Editing a nanobody against a universal stress protein

The surface this nanobody covers is mostly helical, with exposed hydrophobic side chains lying among small and charged ones. It belongs to a universal stress protein family member from Anaerotignum, and the sequence here may be just one domain of that protein.

Target: MITEKKEKVLVLATAQKNALRLIDYGFSLALANDGELHILHVQKGTSVFDGKDTLKRLQELIDYGSRLGACIHVQCDNDVAGCVGGFIEKEEITRVILGEAPLSKEEKALGEWDRIVEVIPETVRLHVVVKEEIQLHRMII

Starting nanobody: DVQLVESGGGLVQPGGSLRLSCAASESIFSDDTMAWYRQGPGEQRELVAVITAEGSTGYADSVKGRFTISRDNAKNMVYLLMSNLRPEDTAVYYCNRVAYGPWGQGTQVTVSS

The two are predicted to dock like this:
């Protein structure tokens, strides 16, 4: 008898604005599919303590995710996309939730968003959560 | 661009019940995962209940067994039935599509002991 694979929903909080919105969506998917909610933060460098604002954001993410029962994962790696890809394979993630591509020139020049999308296996369903500005594409015209 | 209007809040005694309503301006409920959120004084807005396009439901642990989310696609409505209310449930309640940004005014629920 073959049992259906349990859904494992991964929220990628790495270098993402509005990570709480991504966690909300991941929570809804995990609950609706009786699956697990995982949150991954990959910090470039060797320590999460190297950046002043990084520690505060990480604490907020951990607190919010914990109140929703998520499994929270924090890793340090300069190869963020490789770390994400390895995590997806190791944990057998079935769905990935990612924020929209960055709009700033600085973030686009880094290309991290594109590299992350590239490492996600074709068998894994990718959900891109868009910002509220897309809702403001009201057709006033 | 869907506009969502929350209503049905009020002042209620502990142990009481309220039914919140969320009216949508357009008929897109069949494709959307809808949610109720709440924000208490000095707190972050938190997710309390979700209902998927397929009708599956989920709840935060703090409200399980007391709150029921439902939807009526023919009327473009989402509901939250709140039972056995506690002072801790005091908050402004918001309806929204999950992970969408703009928020309505919400509807105030006050549970006064």

Every structure and every verdict on binding below comes from prediction, and none has been measured. Residues are numbered sequentially along each chain, without an antibody numbering scheme. Each trial edits the best design so far, called the baseline, and is compared with it.

Trial 1 is T52R+Y100L+P102I. The binder's T52, in CDR2, rests on target A32, while Y100 and P102, in CDR3, lie against target Q135 and E132. The predicted consequence for complex formation is a large loss. The variant has no reliable placement on the target. Arginine may be too long for the spot beside A32, though either CDR3 edit could also be responsible.

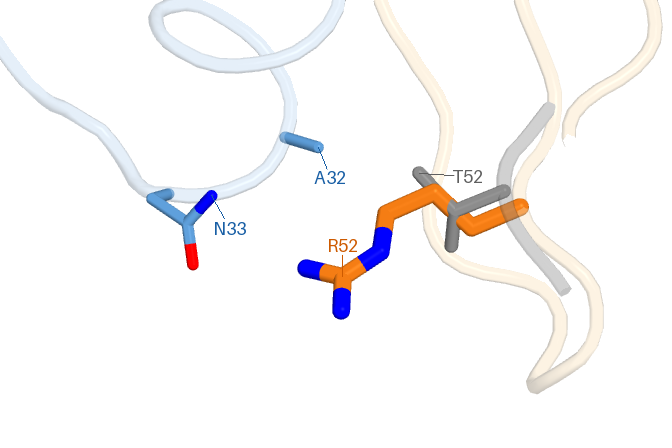
T52R near target A32 and N33, laid onto the baseline pose, with the old side chain gray, the new one orange and target residues blue. Dashes in these pictures mark polar contacts in a single prediction; the description keeps to bonds found in a majority of the models.

Trial 2, T52Y+A99P+Y100F, changes the residues touching target A32 and Q135, along with binder A99, whose backbone hydrogen bonds to target R21. Judged against the baseline, the modelled hold is far looser, and no convincing complex forms. Proline restricts the backbone and could bend CDR3 away from R21, but its effect cannot be separated from those of the two aromatic replacements.

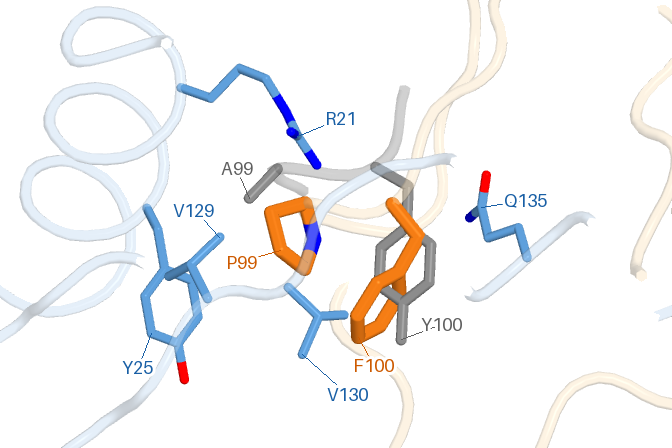
A99P+Y100F laid onto the baseline pose, with target R21, Y25, V129, V130 and Q135.

Trial 3 is R97S+A99H. Binder R97 only grazes target Q135, and A99 makes the backbone bond to target R21. Binding is predicted to be much weaker than the baseline's, with no dependable pose to inspect. Histidine may crowd a place where alanine fits, or R97 may help shape the loop.

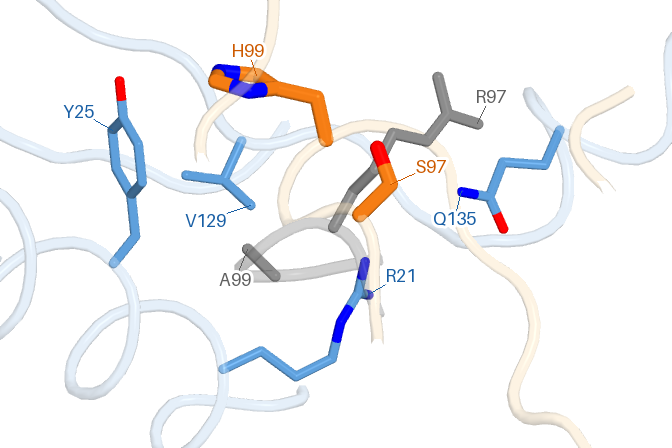
R97S+A99H laid onto the baseline pose, with target R21, Y25, V129 and Q135.

In trial 4, consider R97D+G101N+P102I. Binder R97 brushes target Q135, G101 lightly touches R21, E132 and Q135, and P102 sits against E132. Computed affinity is sharply lowered, and the binder's position becomes uncertain. Glycine and proline both have unusual backbone preferences, so replacing them together may reshape CDR3.

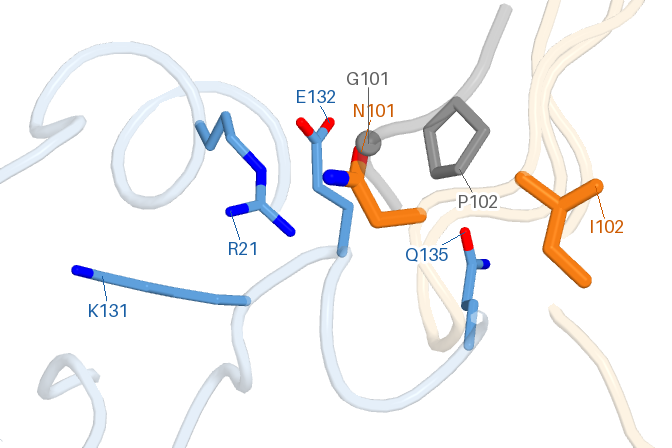
G101N+P102I laid onto the baseline pose, with target R21, K131, E132 and Q135.

Trial 5, G58S+Y100R, replaces a CDR2 glycine that just reaches target L31 and the tyrosine lying on target Q135. Following these edits, the binder is expected to bind far less tightly. No clear pose emerges. A new arginine near the target's own R21 could be repelled, although the loss of glycine may matter too.

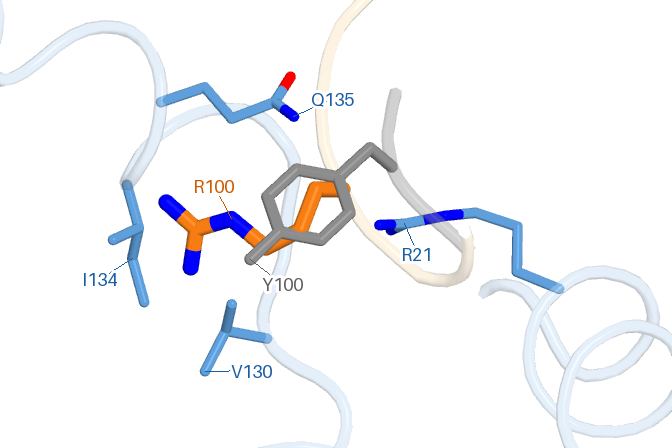
Y100R laid onto the baseline pose, with target R21, V130, I134 and Q135.

Trial 6 is E54D+T57Q, at two CDR2 positions with no steady contact with the target. This variant is predicted to bind more avidly than the baseline, and both edits are carried forward. D54 still has no consistent partner, and Q57 only skims target L31. Elsewhere, binder L47 gains packing on target L68, while binder V98 loses its packing on target Y25. The binder may settle a little differently, but the edited residues' contacts do not explain the gain.

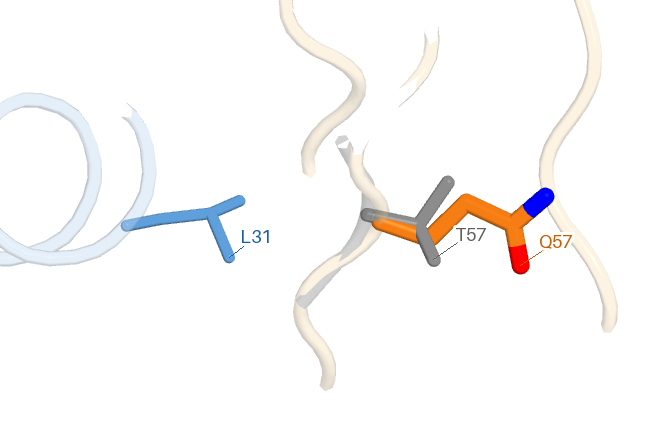
T57Q beside target L31, with the old binder laid onto the new pose.

Trial 7 is V98A+Y100R. In the new baseline, binder V98 nestles against D24 and S28 on the target helix, and Y100 leans on target L136. The computed effect on binding is a heavy loss, leaving no trustworthy pose. Alanine probably fills valine's space poorly, but Y100R was also part of an earlier loss and may share the blame.

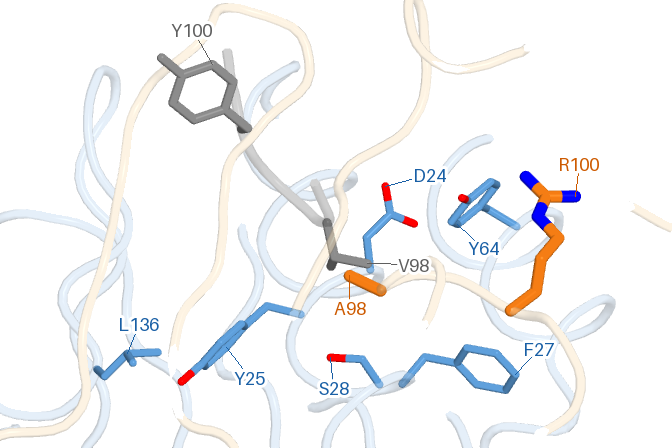
V98A+Y100R with target D24, Y25, F27, S28, Y64 and L136.

Trial 8, V98D+Y100I, alters the same contacts with target D24, S28 and L136. Compared with the baseline, the predicted grip is much looser, and the binder finds no settled position. Aspartate would put a negative charge beside target D24, where a nonpolar group used to sit. That is a plausible cost, on top of any from removing the tyrosine ring.

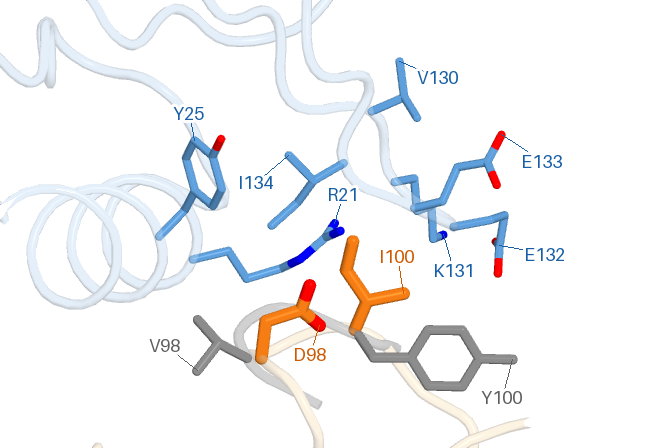
V98D+Y100I with target R21, Y25 and V130 through I134.

Trial 9 is Y59A+V98I+G101D. Binder Y59 grazes target F27, V98 sits on D24 and S28, and G101 now shares a backbone hydrogen bond with target E132. Predicted binding is about level with the baseline, so the edits are not kept. A59 still grazes F27, and I98 retains valine's contacts while adding target Y25. D101 trades the backbone bond for a salt bridge to target R21 and packing on H137. Binder Y100 also meets H137, while binder S56 loses its packing on target L31. Position 98 seems to accept a slightly larger branched hydrophobe, and the other gains and losses may cancel.

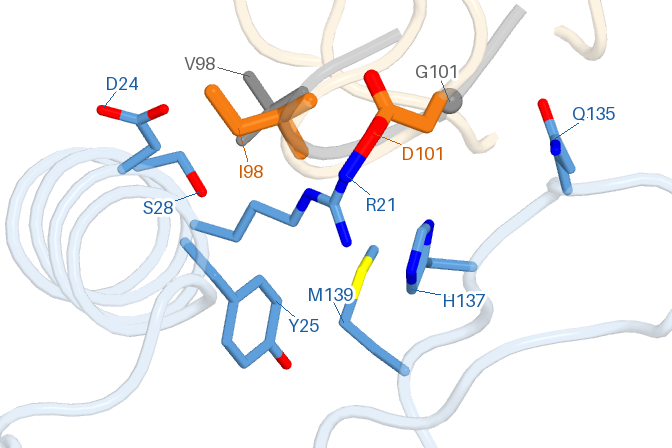
V98I+G101D with target R21, D24, Y25, S28, Q135, H137 and M139.

For trial 10, take T33D+Q57I+G101E. Binder T33, in CDR1, rests on target S28, Q57 skims L31, and G101 has its backbone bond to E132. Modelled affinity is raised, and this variant becomes the baseline. D33 keeps the packing on S28 and adds a hydrogen bond, a natural pairing of carboxylate and hydroxyl. E101 gives up the backbone bond to lie along target R21 and form a salt bridge, while I57 still hardly reaches L31. Binder Y37 gains packing on target D24, and V50 on S28 and L31, though T52 loses its packing on L31. The two acids are plausible contributors, but neither is tested alone.

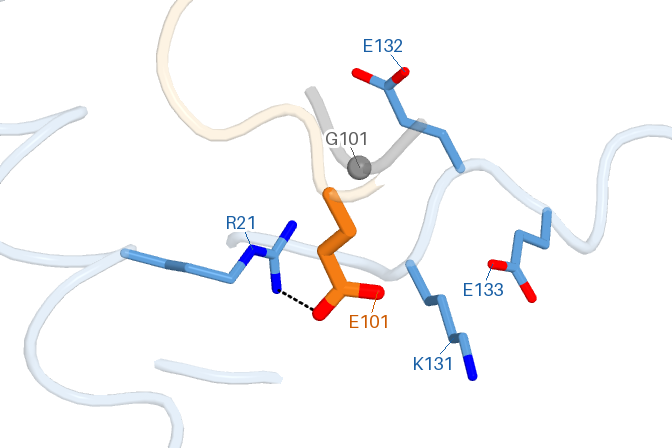
G101E with target R21, K131, E132 and E133.

Trial 11, A99E+E101Q, changes two binder residues that engage target R21, one through its backbone and one through its charge. With these edits the binder is expected to bind much less tightly, and its pose is unresolved. Glutamine cannot form the salt bridge, and glutamate at 99 may not fit. Proline, histidine and glutamate have each now accompanied a large loss there, suggesting that the loop favors alanine.

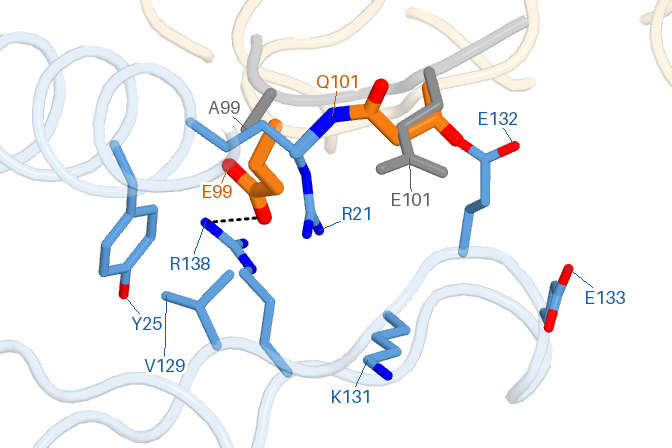
A99E+E101Q with target R21, Y25, V129, K131, E132, E133 and R138.

Trial 12 is S56K+I57Q. Binder S56 lies against target L31, which I57 only brushes. The variant is predicted to bind more avidly and takes over as the baseline. K56 keeps the L31 contact, hydrogen bonds to the backbone of target A32 and forms a salt bridge with target D34. Q57 remains marginal, binder T52 regains L31, and binder Y37 loses its packing on D24. Lysine seems well suited to this end of the helix, since its hydrocarbon stem can cover leucine while its amine reaches the acid in the loop beyond. It is the likelier contributor, though the edits come as a pair.

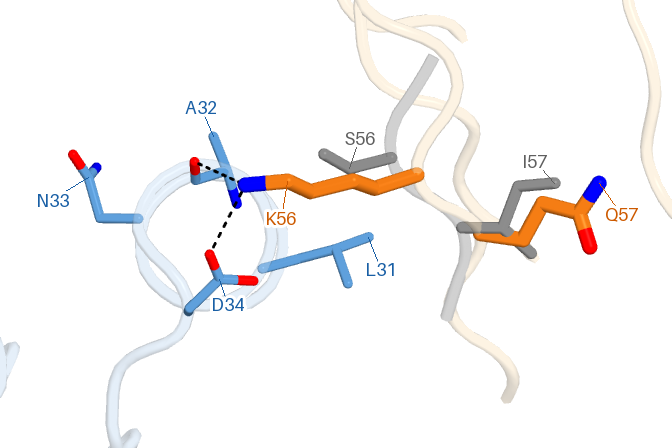
S56K+I57Q with target L31, A32, N33 and D34.

Trial 13 is V50F+Y100M. Binder V50 sits among target F27, S28 and L31, whereas Y100 by now has no lasting target contact. For complex formation, the prediction is a large loss, with no credible pose. A phenyl ring probably overfills the space that valine occupies, although methionine might also disturb CDR3.

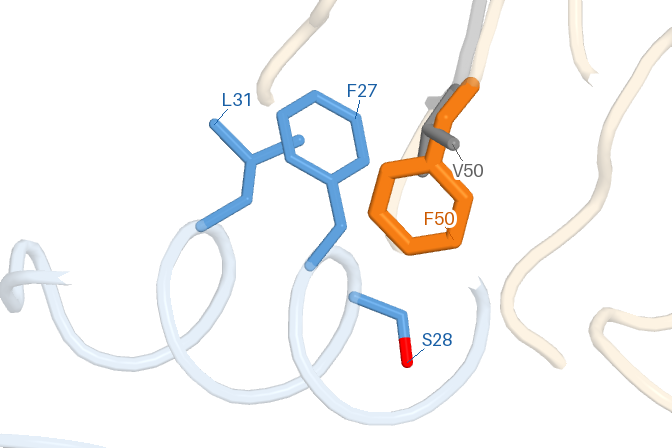
V50F with target F27, S28 and L31.

Trial 14, K56Y+V98S, replaces the lysine that engages target L31, A32 and D34 and the valine on D24 and S28. Against the baseline, the computed hold is far looser, and no well-defined complex appears. Tyrosine cannot supply the positive charge, and serine offers little nonpolar surface, so two separate parts of the interface may weaken at once.

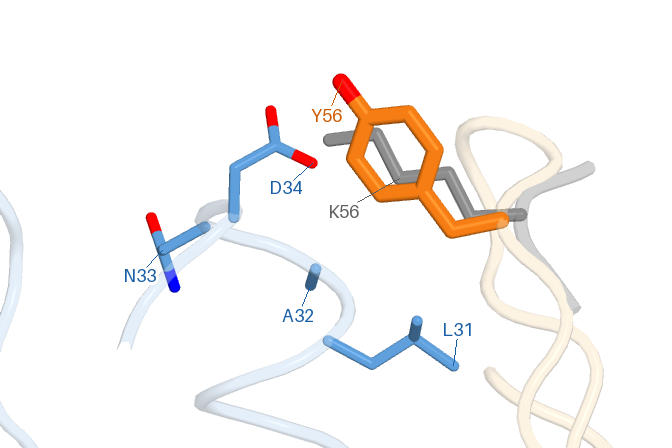
K56Y laid onto the baseline pose, with target L31, A32, N33 and D34.

Trial 15 is K56R+E101G. Binder K56 contacts target L31, A32 and D34, while E101 touches target R21 only lightly in this baseline. Predicted binding is roughly indistinguishable, and the baseline stays. R56 lies on L31 and hydrogen bonds to its backbone, without the D34 salt bridge, and G101 brushes R21 and E132. This suggests that another long, positive side chain can serve at 56, and that neither the D34 bridge nor the acid at 101 is indispensable.

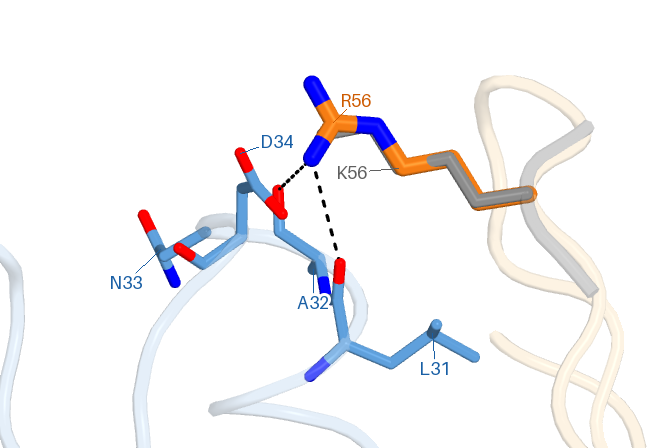
K56R with target L31, A32, N33 and D34.

In trial 16, consider T52Y+Y100W. Binder T52 is tucked against target L31 and A32, and Y100 has no steady partner. Expected affinity is greatly lowered, and the binder cannot be placed with confidence. As with the earlier arginine and tyrosine, a bulky residue at 52 may collide with the helix, but each of those variants also changes Y100, as this one does.

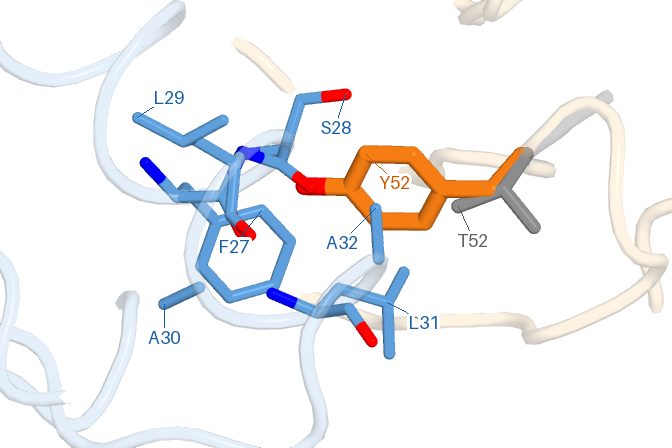
T52Y laid onto the baseline pose, with target F27 through A32.

Trial 17, T52G+K56S, shortens two binder side chains that contact target L31 and A32, one of which also reaches D34. Following these edits, the binder is predicted to bind less tightly, though the drop is milder than the earlier ones. G52 has no stable contact, S56 merely grazes L31, and binder D61 loses its packing on target R67. The likely cost is that the end of the helix is left largely uncovered.

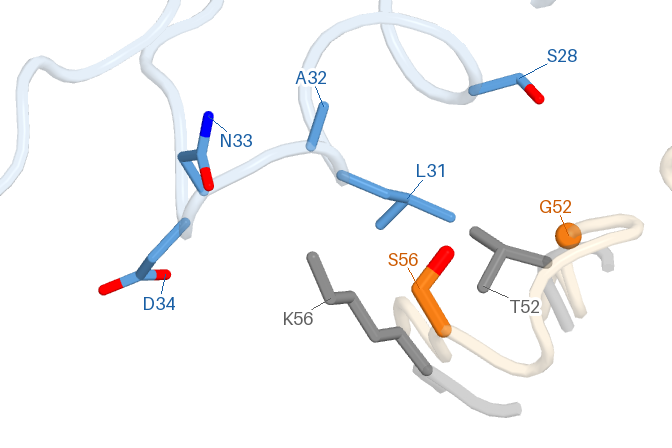
T52G+K56S with target S28, L31, A32, N33 and D34.

The best design overall comes from trial 12. It carries T33D+E54D+S56K+T57Q+G101E, has a confidently modelled interface, and is predicted to bind far better than the starting nanobody.

Final nanobody: DVQLVESGGGLVQPGGSLRLSCAASESIFSDDDMAWYRQGPGEQRELVAVITADGKQGYADSVKGRFTISRDNAKNMVYLLMSNLRPEDTAVYYCNRVAYEPWGQGTQVTVSS

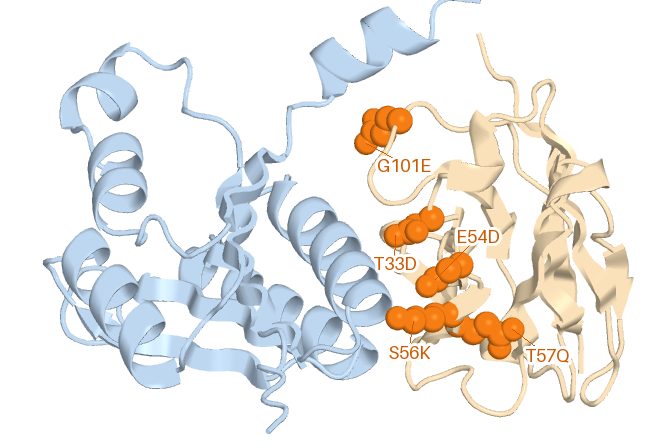
The whole final complex, with the target pale blue, the binder pale orange and the side chains that differ from the start as orange spheres.

The predictions favor a binder that covers the target helix from R21 to A32 with compact side chains. Binder V50 sits on target F27, S28 and L31, T52 on L31 and A32, and V98 on D24 and S28, where isoleucine also appears acceptable. Binder A99 offers its backbone to target R21. The framework contributes as well: L47 lies on target D24, F27 and L68 and makes a backbone hydrogen bond to Y64, while binder E46 and D61 engage target R67.

Around that core, the predictions favor polar partners that match the target: a hydrogen bond acceptor such as aspartate at binder position 33 for target S28, and lysine or arginine at 56 for the end of the helix. An acid at 101 can pair with target R21 but looks optional. They disfavor bulk at binder positions 50 and 52, trimming 52 and 56 together, small or polar residues at 98, and replacing A99. Every variant lacking Y100 also fares badly, so it is safest kept, although its contacts do not explain why. Because the edits always come in groups, each of these preferences remains an inference.